A small helical binder on a ParE-like toxin domain

The binder covers a surface made of a short stretch of helix, strand segments and the neighboring loops on a ParE-like toxin domain-containing protein from Burkholderiaceae. The patch mixes hydrophobic side chains with glycines and polar groups.

Target sequence: MQQGSEVVRCRKASSRGDTVGAAAERARLKASVAGAAIDLSAAAHLPAVLRRALKVLKRLEEGAHPLSLGAQILVRRGGDFSVPIGYSYRLLVDACTLRPTLFISHETYNGLV

Starting binder, 70 residues: MSEREKPVILSILRYLGQFSKDLGKIAKEFEKDPEKGVKLFKKFYKEKSSKMGKHEKSLRELMALVELNQ

Predicted structure:
């Protein structure tokens, strides 16, 4: 779901219309994905999933425990965490460092665990 | 227990243990002022009740992790 755009005016160069707001939103999302701690390309065509993943990554950077984010403990993977991102994606977190390690589709995830 | 397993299990225990720590704080406030303690408990319950089932599941997963690493 894309957010609507609303342009607040200060006087500078032009380019604060609705088309510019949508382009700015896409550019911000693209920049955030490029700067993310892990590769989010598994959901490259799904902006809502990308935004959810980025939100979870930010919460982890802020020190939230993966269990507070709805994670499942992966008993067969040394206690690593699996945070659900929407219905179809998972974000894996290393149990020792509490850092994100992998972002994958549920289909790929089922082959790993 | 391996070097990796200790910090993993410890972090999970500490996270789940916050539930008990919160109740302990509420008990101390109740001892001083029962009306305040009841208000704090109601807030705690409202905020934490949705997580009670999840914490039970996480405890079972933790037990499975512990047993696997014996």
């Amino acid at each position: 779901m894309q957010q609507g755009s609303e342009v607040v005016r200060c006087r500078k160069a032009s380019s604060r219309g609705d088309t510019v707001g949508a382009a700015a939103e896409r550019a911000r999302l693209k920049a955030s994905v490029a700067g993310a701690a892990i590769d989010l390309s598994a959901a490259a065509h799904l902006p809502a999933v990308l935004r959810r993943a980025l939100k979870v990554l930010k919460r982890l950077e802020e020190g939230a425990h993966p269990l507070s984010l709805g994670a499942q403990i992966l008993v067969r993977r040394g206690g690593d965490f699996s945070v659900p991102i929407g219905y179809s994606y998972r974000l894996l977190v290393d149990a020792c460092t509490l850092r994100p390690t992998l972002f994958i589709s549920h289909e790929t995830y089922n082959g790993l665990v | 227990m391996s070097e990796r397993e200790k910090p993993v299990i410890l972090s999970i225990l500490r996270y789940l243990g916050q539930f008990s720590k919160d109740l302990g704080k509420i008990a101390k406030e109740f001892e001083k002022d029962p009306e305040k303690g009841v208000k704090l408990f109601k807030k705690f319950y409202k905020e934490k009740s949705s997580k009670m089932g999840k914490h039970e599941k996480s405890l079972r997963e933790l037990m499975a992790l512990v047993e696997l690493n014996q």

Every structure here, and every effect on binding, comes from computer prediction and not from measurement.

The binder mainly uses its first and fourth helices. On the first, Val8, Ile12 and Tyr15 meet the target's Ala95 and Cys96, Ile73 and Phe81, and His65, Leu67 and Ser68, respectively. On the fourth, Glu61, Ala64, Leu65 and Leu68 follow the target from Ile73 to Gly79. Each step is compared with the baseline, the best design so far.

Step 1 is p.Ser11Asn, at a serine that hydrogen-bonds to the target's His65. The replacement is computed to be neutral, and the baseline stays. Asparagine keeps the bond and binder Tyr15 gains one to the backbone of target Ser68, but contacts with target Cys96, Gly78 and Arg76 are lost. Gains and losses may cancel.

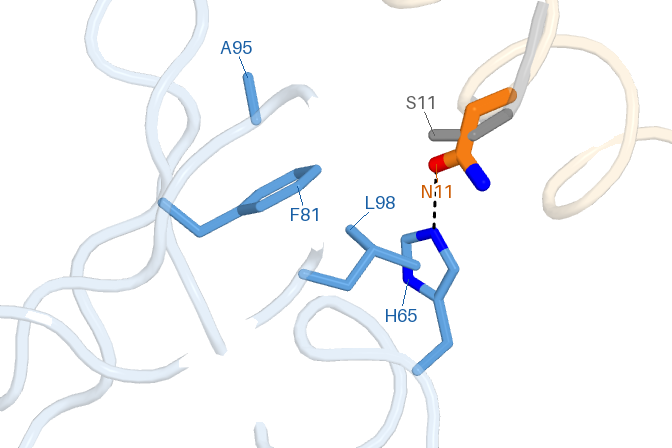
The p.Ser11Asn site near His65, with the old side chain gray, the new one orange and target residues blue. The close-ups each come from a single predicted structure, whose polar contacts are dashed; the text counts only contacts that most of the models share.

Step 2, p.Val8Gln, changes a valine resting on the target's Ala95 and Cys96. It is computed to be strongly unfavorable. The binder can no longer be placed with confidence, probably because a longer, polar side chain suits this small nonpolar spot poorly.

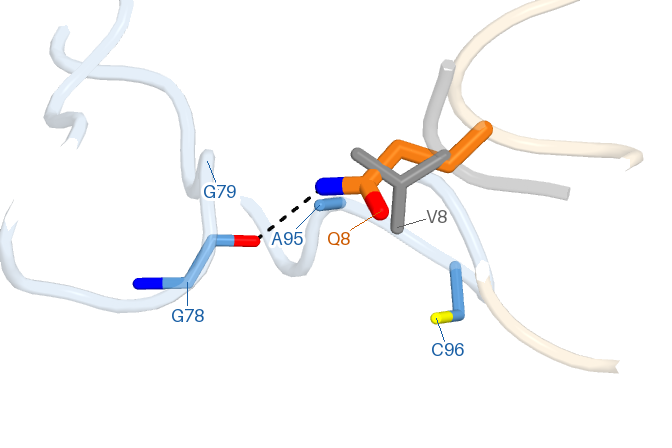
The p.Val8Gln site with target Ala95 and Cys96.

Step 3 makes p.Arg4Lys in the loop before the first helix, where arginine forms a salt bridge with target Asp80 and touches Cys96. This is computed to be unfavorable, with no reliable binding arrangement. Lysine is also positive, so charge alone seems unable to stand in for arginine's longer reach and flat guanidinium group.

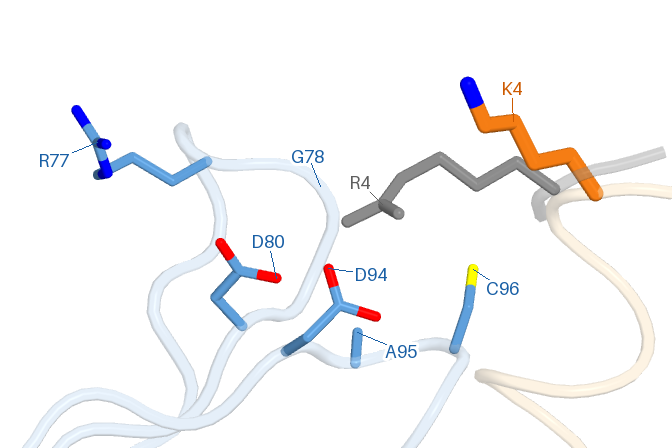
The p.Arg4Lys site with target Asp80 and Cys96.

Step 4 pairs p.Arg4Gln, at the same salt bridge, with p.Leu62Tyr, at a leucine that only grazes target Ile73. Together they are computed to be very unfavorable, and the binder's position becomes uncertain. Either the lost charge or the added ring could be responsible.

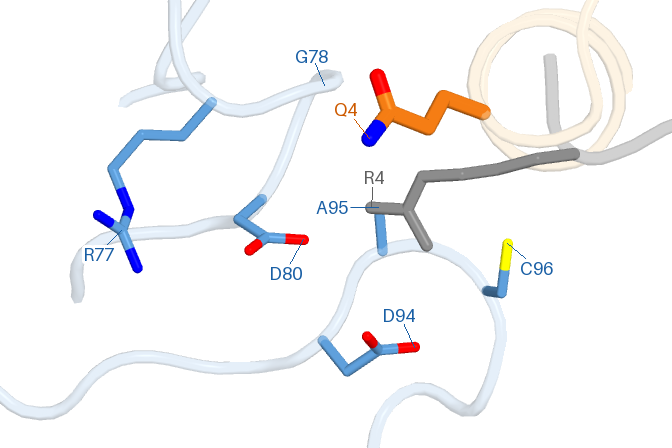
The p.Arg4Gln variant laid onto the earlier pose, near target Asp80 and Cys96.

Step 5 combines p.Arg4Tyr, p.Glu61Tyr and p.Leu62Met. Arg4 and Leu62 have the contacts just described, while Glu61 lies against target Ile73 and Val75 and hydrogen-bonds to the Ile73 backbone. The combination is computed to be favorable, and all three enter the baseline. Tyr4 keeps the Cys96 contact without the salt bridge, Tyr61 keeps its packing without the hydrogen bond, and Met62 remains marginal. Binder Leu65 loses target Gly78. Removing a charge from beside hydrophobic residues may help, but the contacts do not explain the gain.

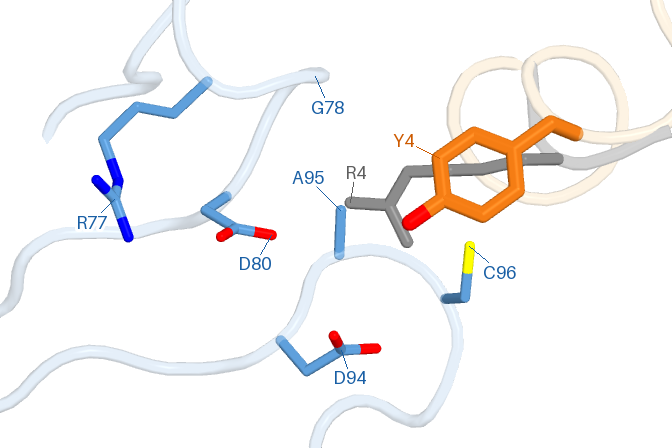
The p.Arg4Tyr site with target Asp80 and Cys96.

Step 6 makes p.Ser58Gly, p.Tyr61Trp and p.Leu65Ile in the fourth helix. The old residues touch, in order, the target's Leu67, Ile73 and Val75, and Val75 and Gly79. The set is computed to be strongly unfavorable, and no dependable complex emerges. Glycine may loosen the helix, while tryptophan's bulk or isoleucine's branching may spoil the fit.

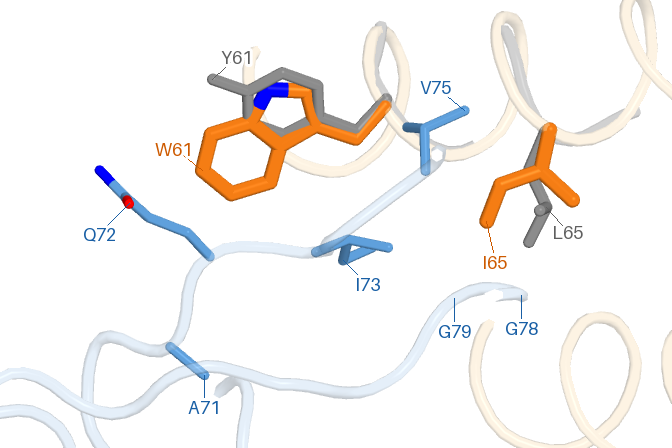
The p.Tyr61Trp and p.Leu65Ile sites with target Ile73, Val75 and Gly79.

Step 7 tries p.Ser58Gln and p.Leu65Val, again at the residues facing target Leu67 and the Val75 and Gly79 pair. The result is computed to be markedly unfavorable. Gln58 still touches Leu67, but Val65 reaches only Val75. Leucine's length may be needed to meet Gly79, although the glutamine could share the blame.

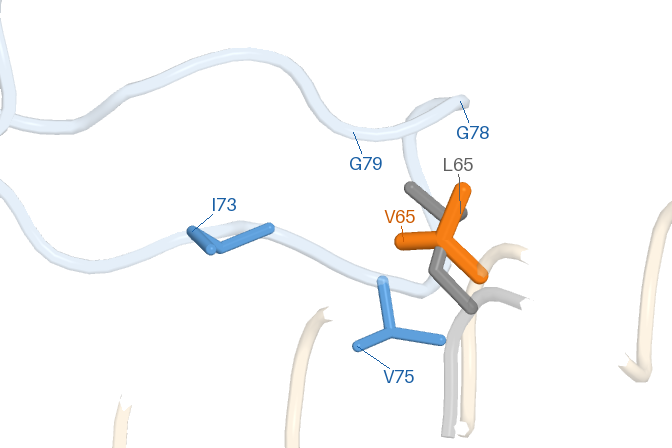
The p.Leu65Val site with target Val75 and Gly79.

In step 8, p.Val8Leu enlarges the residue on target Ala95 and Cys96, and p.Ser58Gly removes the side chain touching Leu67. This pair is computed to be highly unfavorable, leaving the docking in doubt. Crowding at position 8 and a more flexible fourth helix are both plausible causes.

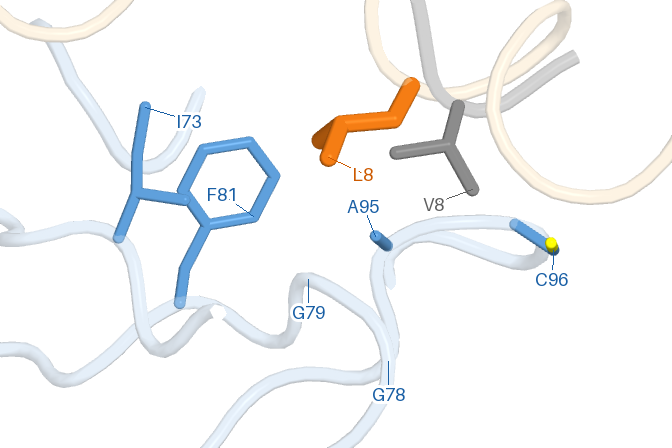
The p.Val8Leu site with target Ala95 and Cys96.

Step 9 joins p.Val8Leu, at that same spot, to p.Tyr61Val, at the ring covering target Ile73 and Val75. It is computed to be strongly unfavorable, again without a trustworthy placement. Both larger residues tried at position 8 appear in poor designs, suggesting limited room, though leucine is never tested alone.

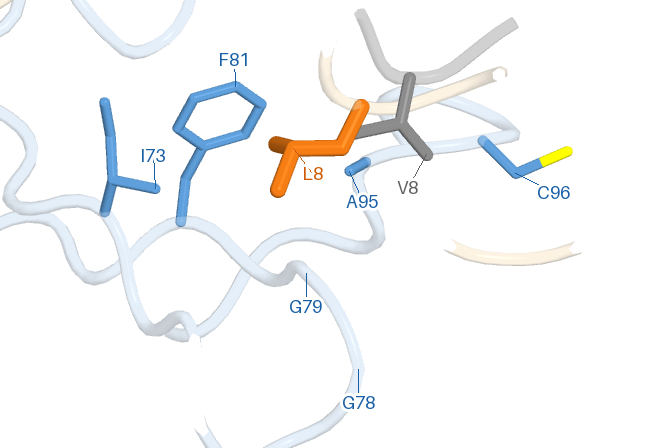
The p.Val8Leu site with target Phe81, Ala95 and Cys96.

Step 10 brings together p.Ser11Asn and p.Lys57Arg. In this baseline Ser11 only brushes target His65, and Lys57 has no lasting target contact. The pair is computed to be favorable and is carried forward. Asn11 hydrogen-bonds to His65 and touches target Leu98, Arg57 bonds to the backbone of target Gly70 and Ala71, and binder Tyr61 gains a bond to target Gln72. Arginine's several donors suit exposed loop carbonyls. The earlier neutral result for asparagine hints that arginine matters, but the background has changed.

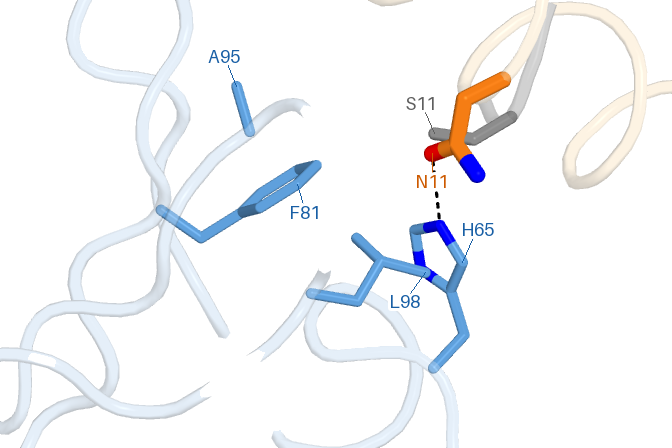
The p.Ser11Asn site with target His65 and Leu98.

Step 11 consists of p.Asn11His, p.Tyr15Arg and p.Ser58Ile. Asn11 engages target His65 and Leu98, Tyr15 covers His65, Leu67 and Ser68, and Ser58 touches Leu67. The trio is computed to be very unfavorable, and the model settles on no convincing arrangement. Disturbing three contacts around one patch is probably too much, but their effects cannot be separated.

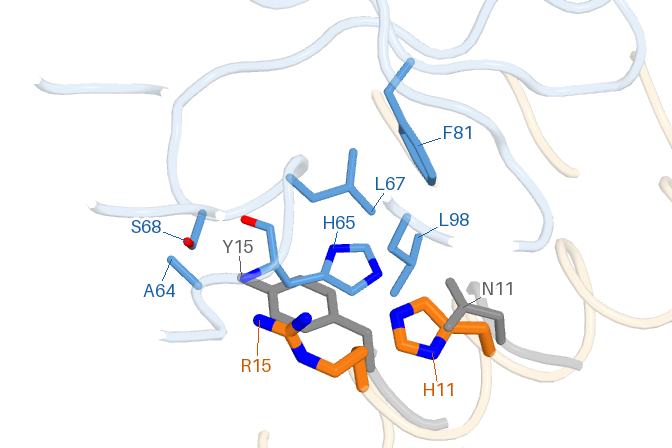
The p.Tyr15Arg and p.Asn11His variant laid onto the earlier pose, near target His65, Leu67 and Ser68.

Step 12 makes p.Asn11Val, at the partner of target His65 and Leu98, and p.Leu65Gln, at the leucine on target Val75 and Gly79. These are computed to be strongly unfavorable. The binder adopts a different pose, with Val11 against target Leu67 and Gln65 lacking a stable contact. A nonpolar residue at a hydrogen-bonding site and a polar one at a packing site likely weaken both helices' hold.

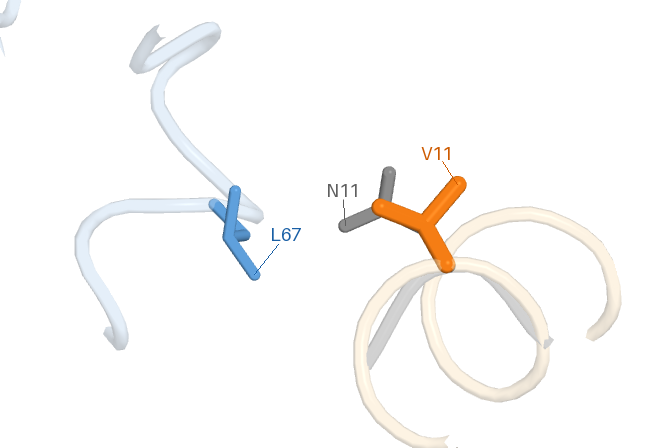
The p.Asn11Val site near target Leu67, with the old binder laid onto the new pose.

Step 13, p.Tyr4Arg, restores the original residue where tyrosine now scarcely meets target Cys96. The reversal is computed to be favorable and joins the baseline. Arg4 also only grazes Cys96, and the salt bridge does not reappear, so the contacts leave this gain unexplained.

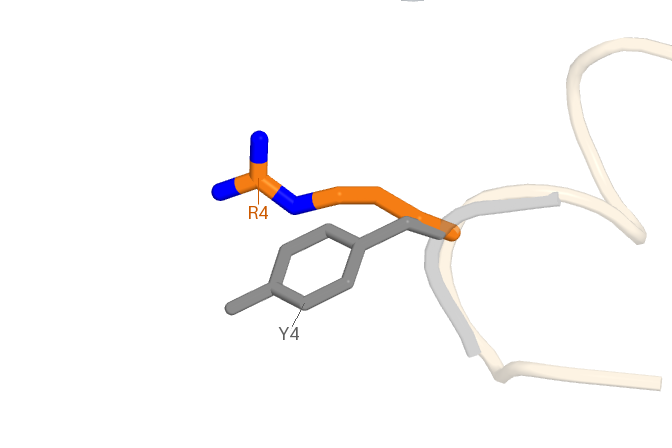
The p.Tyr4Arg site, with no target residue close enough to be drawn.

Step 14 introduces p.Arg57Leu, at the donor to the target's Gly70 and Ala71 backbone, and p.Leu65Glu, at the contact with Val75 and Gly79. The outcome is computed to be highly unfavorable, with no well-defined complex. Leucine's side chain cannot make those hydrogen bonds, and glutamate would put a charge on a nonpolar surface; either could be costly.

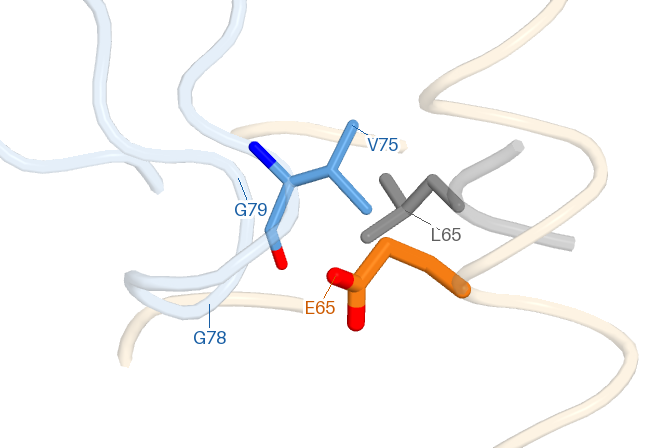
The p.Leu65Glu variant laid onto the earlier pose, near target Val75 and Gly79.

Step 15 couples p.Glu5Ile with p.Tyr61Gln. Glu5 makes no consistent target contact, while Tyr61 lies on target Gln72, Ile73 and Val75. The two are computed to be favorable and form the new baseline. Ile5 settles against target Gly78. Gln61 gives up Val75 but keeps Gln72 and Ile73, and bonds to the Ile73 backbone as glutamate once did, now without a charge. Both the added packing and the recovered bond may contribute.

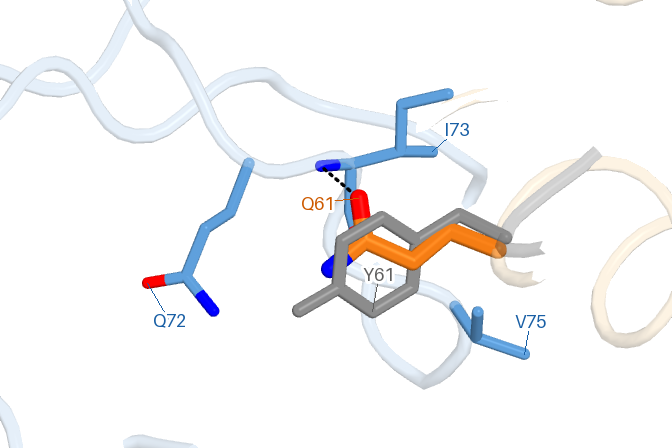
The p.Tyr61Gln site with target Gln72, Ile73 and Val75.

Step 16 makes p.Tyr15Thr and p.Arg57Tyr. Tyr15 covers target His65, Leu67 and Ser68 and bonds to the Ser68 backbone; Arg57 bonds to the target's Gly70 and Ala71 backbone and touches Gln72. This is computed to be strongly unfavorable. Thr15 retains only His65, Tyr57 only Gln72, and binder Asn11 loses its bond to His65. A new contact between binder Ile12 and target Leu67 apparently cannot offset the lost hydrogen bonds and packing.

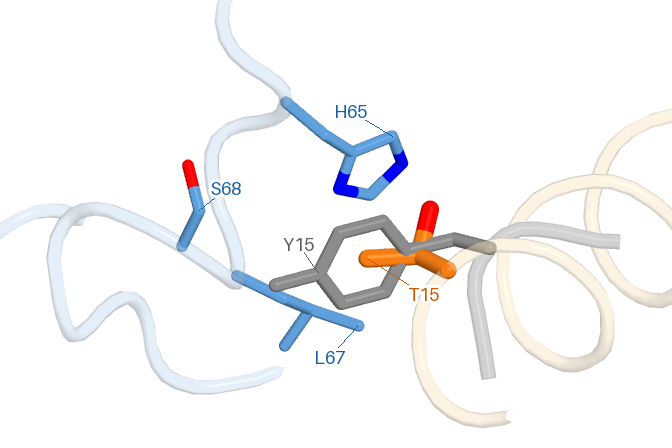
The p.Tyr15Thr site with target His65, Leu67 and Ser68.

Step 17 is p.Leu68Trp, near the binder's end, where leucine touches target Val75. It is computed to be neutral, so leucine stays. Tryptophan keeps Val75 and adds target Arg76, suggesting that this edge has room for bulk but does not reward it.

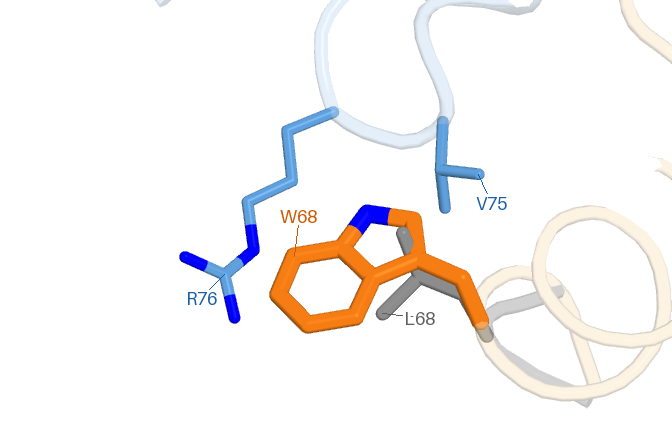
The p.Leu68Trp site with target Val75 and Arg76.

The best design overall is the baseline from step 15. It carries p.Glu5Ile, p.Ser11Asn, p.Lys57Arg, p.Glu61Gln and p.Leu62Met, and is computed to be far more favorable than the start, with a confidently predicted interface.

Final binder: MSERIKPVILNILRYLGQFSKDLGKIAKEFEKDPEKGVKLFKKFYKEKSSKMGKHERSLRQMMALVELNQ

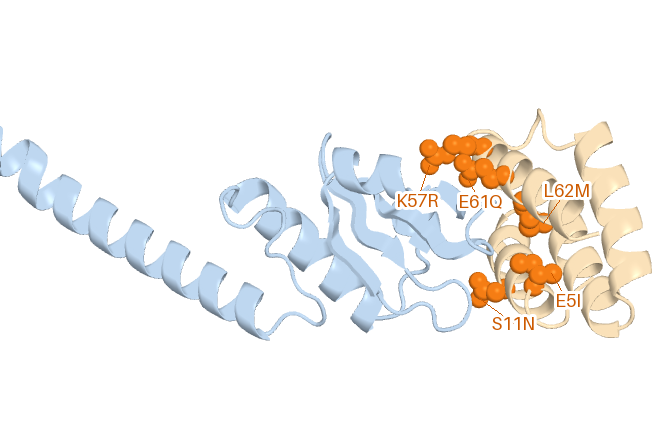
The final complex, with the target pale blue, the binder pale orange and side chains that differ from the start as orange spheres.

The predictions favor a hydrophobic center bordered by hydrogen bonds. On the binder's first helix, that means Ile5 against target Gly78, a compact Val8 at Ala95, Ile12 on Ile73 and Phe81, Asn11 bonding to His65, and the Tyr15 ring across His65, Leu67 and Ser68. On the fourth, they favor Arg57 and Gln61 bonding to the target backbone at Gly70, Ala71 and Ile73, a small Ser58 beside Leu67, and Ala64, Leu65 and Leu68 around Val75. Arginine is preferred at binder position 4, for unclear reasons.

The clearest things to avoid are glutamine at position 8 and lysine at position 4, each tested alone. The predictions also discourage enlarging Val8, losing Tyr15 or Arg57, and replacing Ser58 or Leu65, although that evidence comes largely from combined replacements.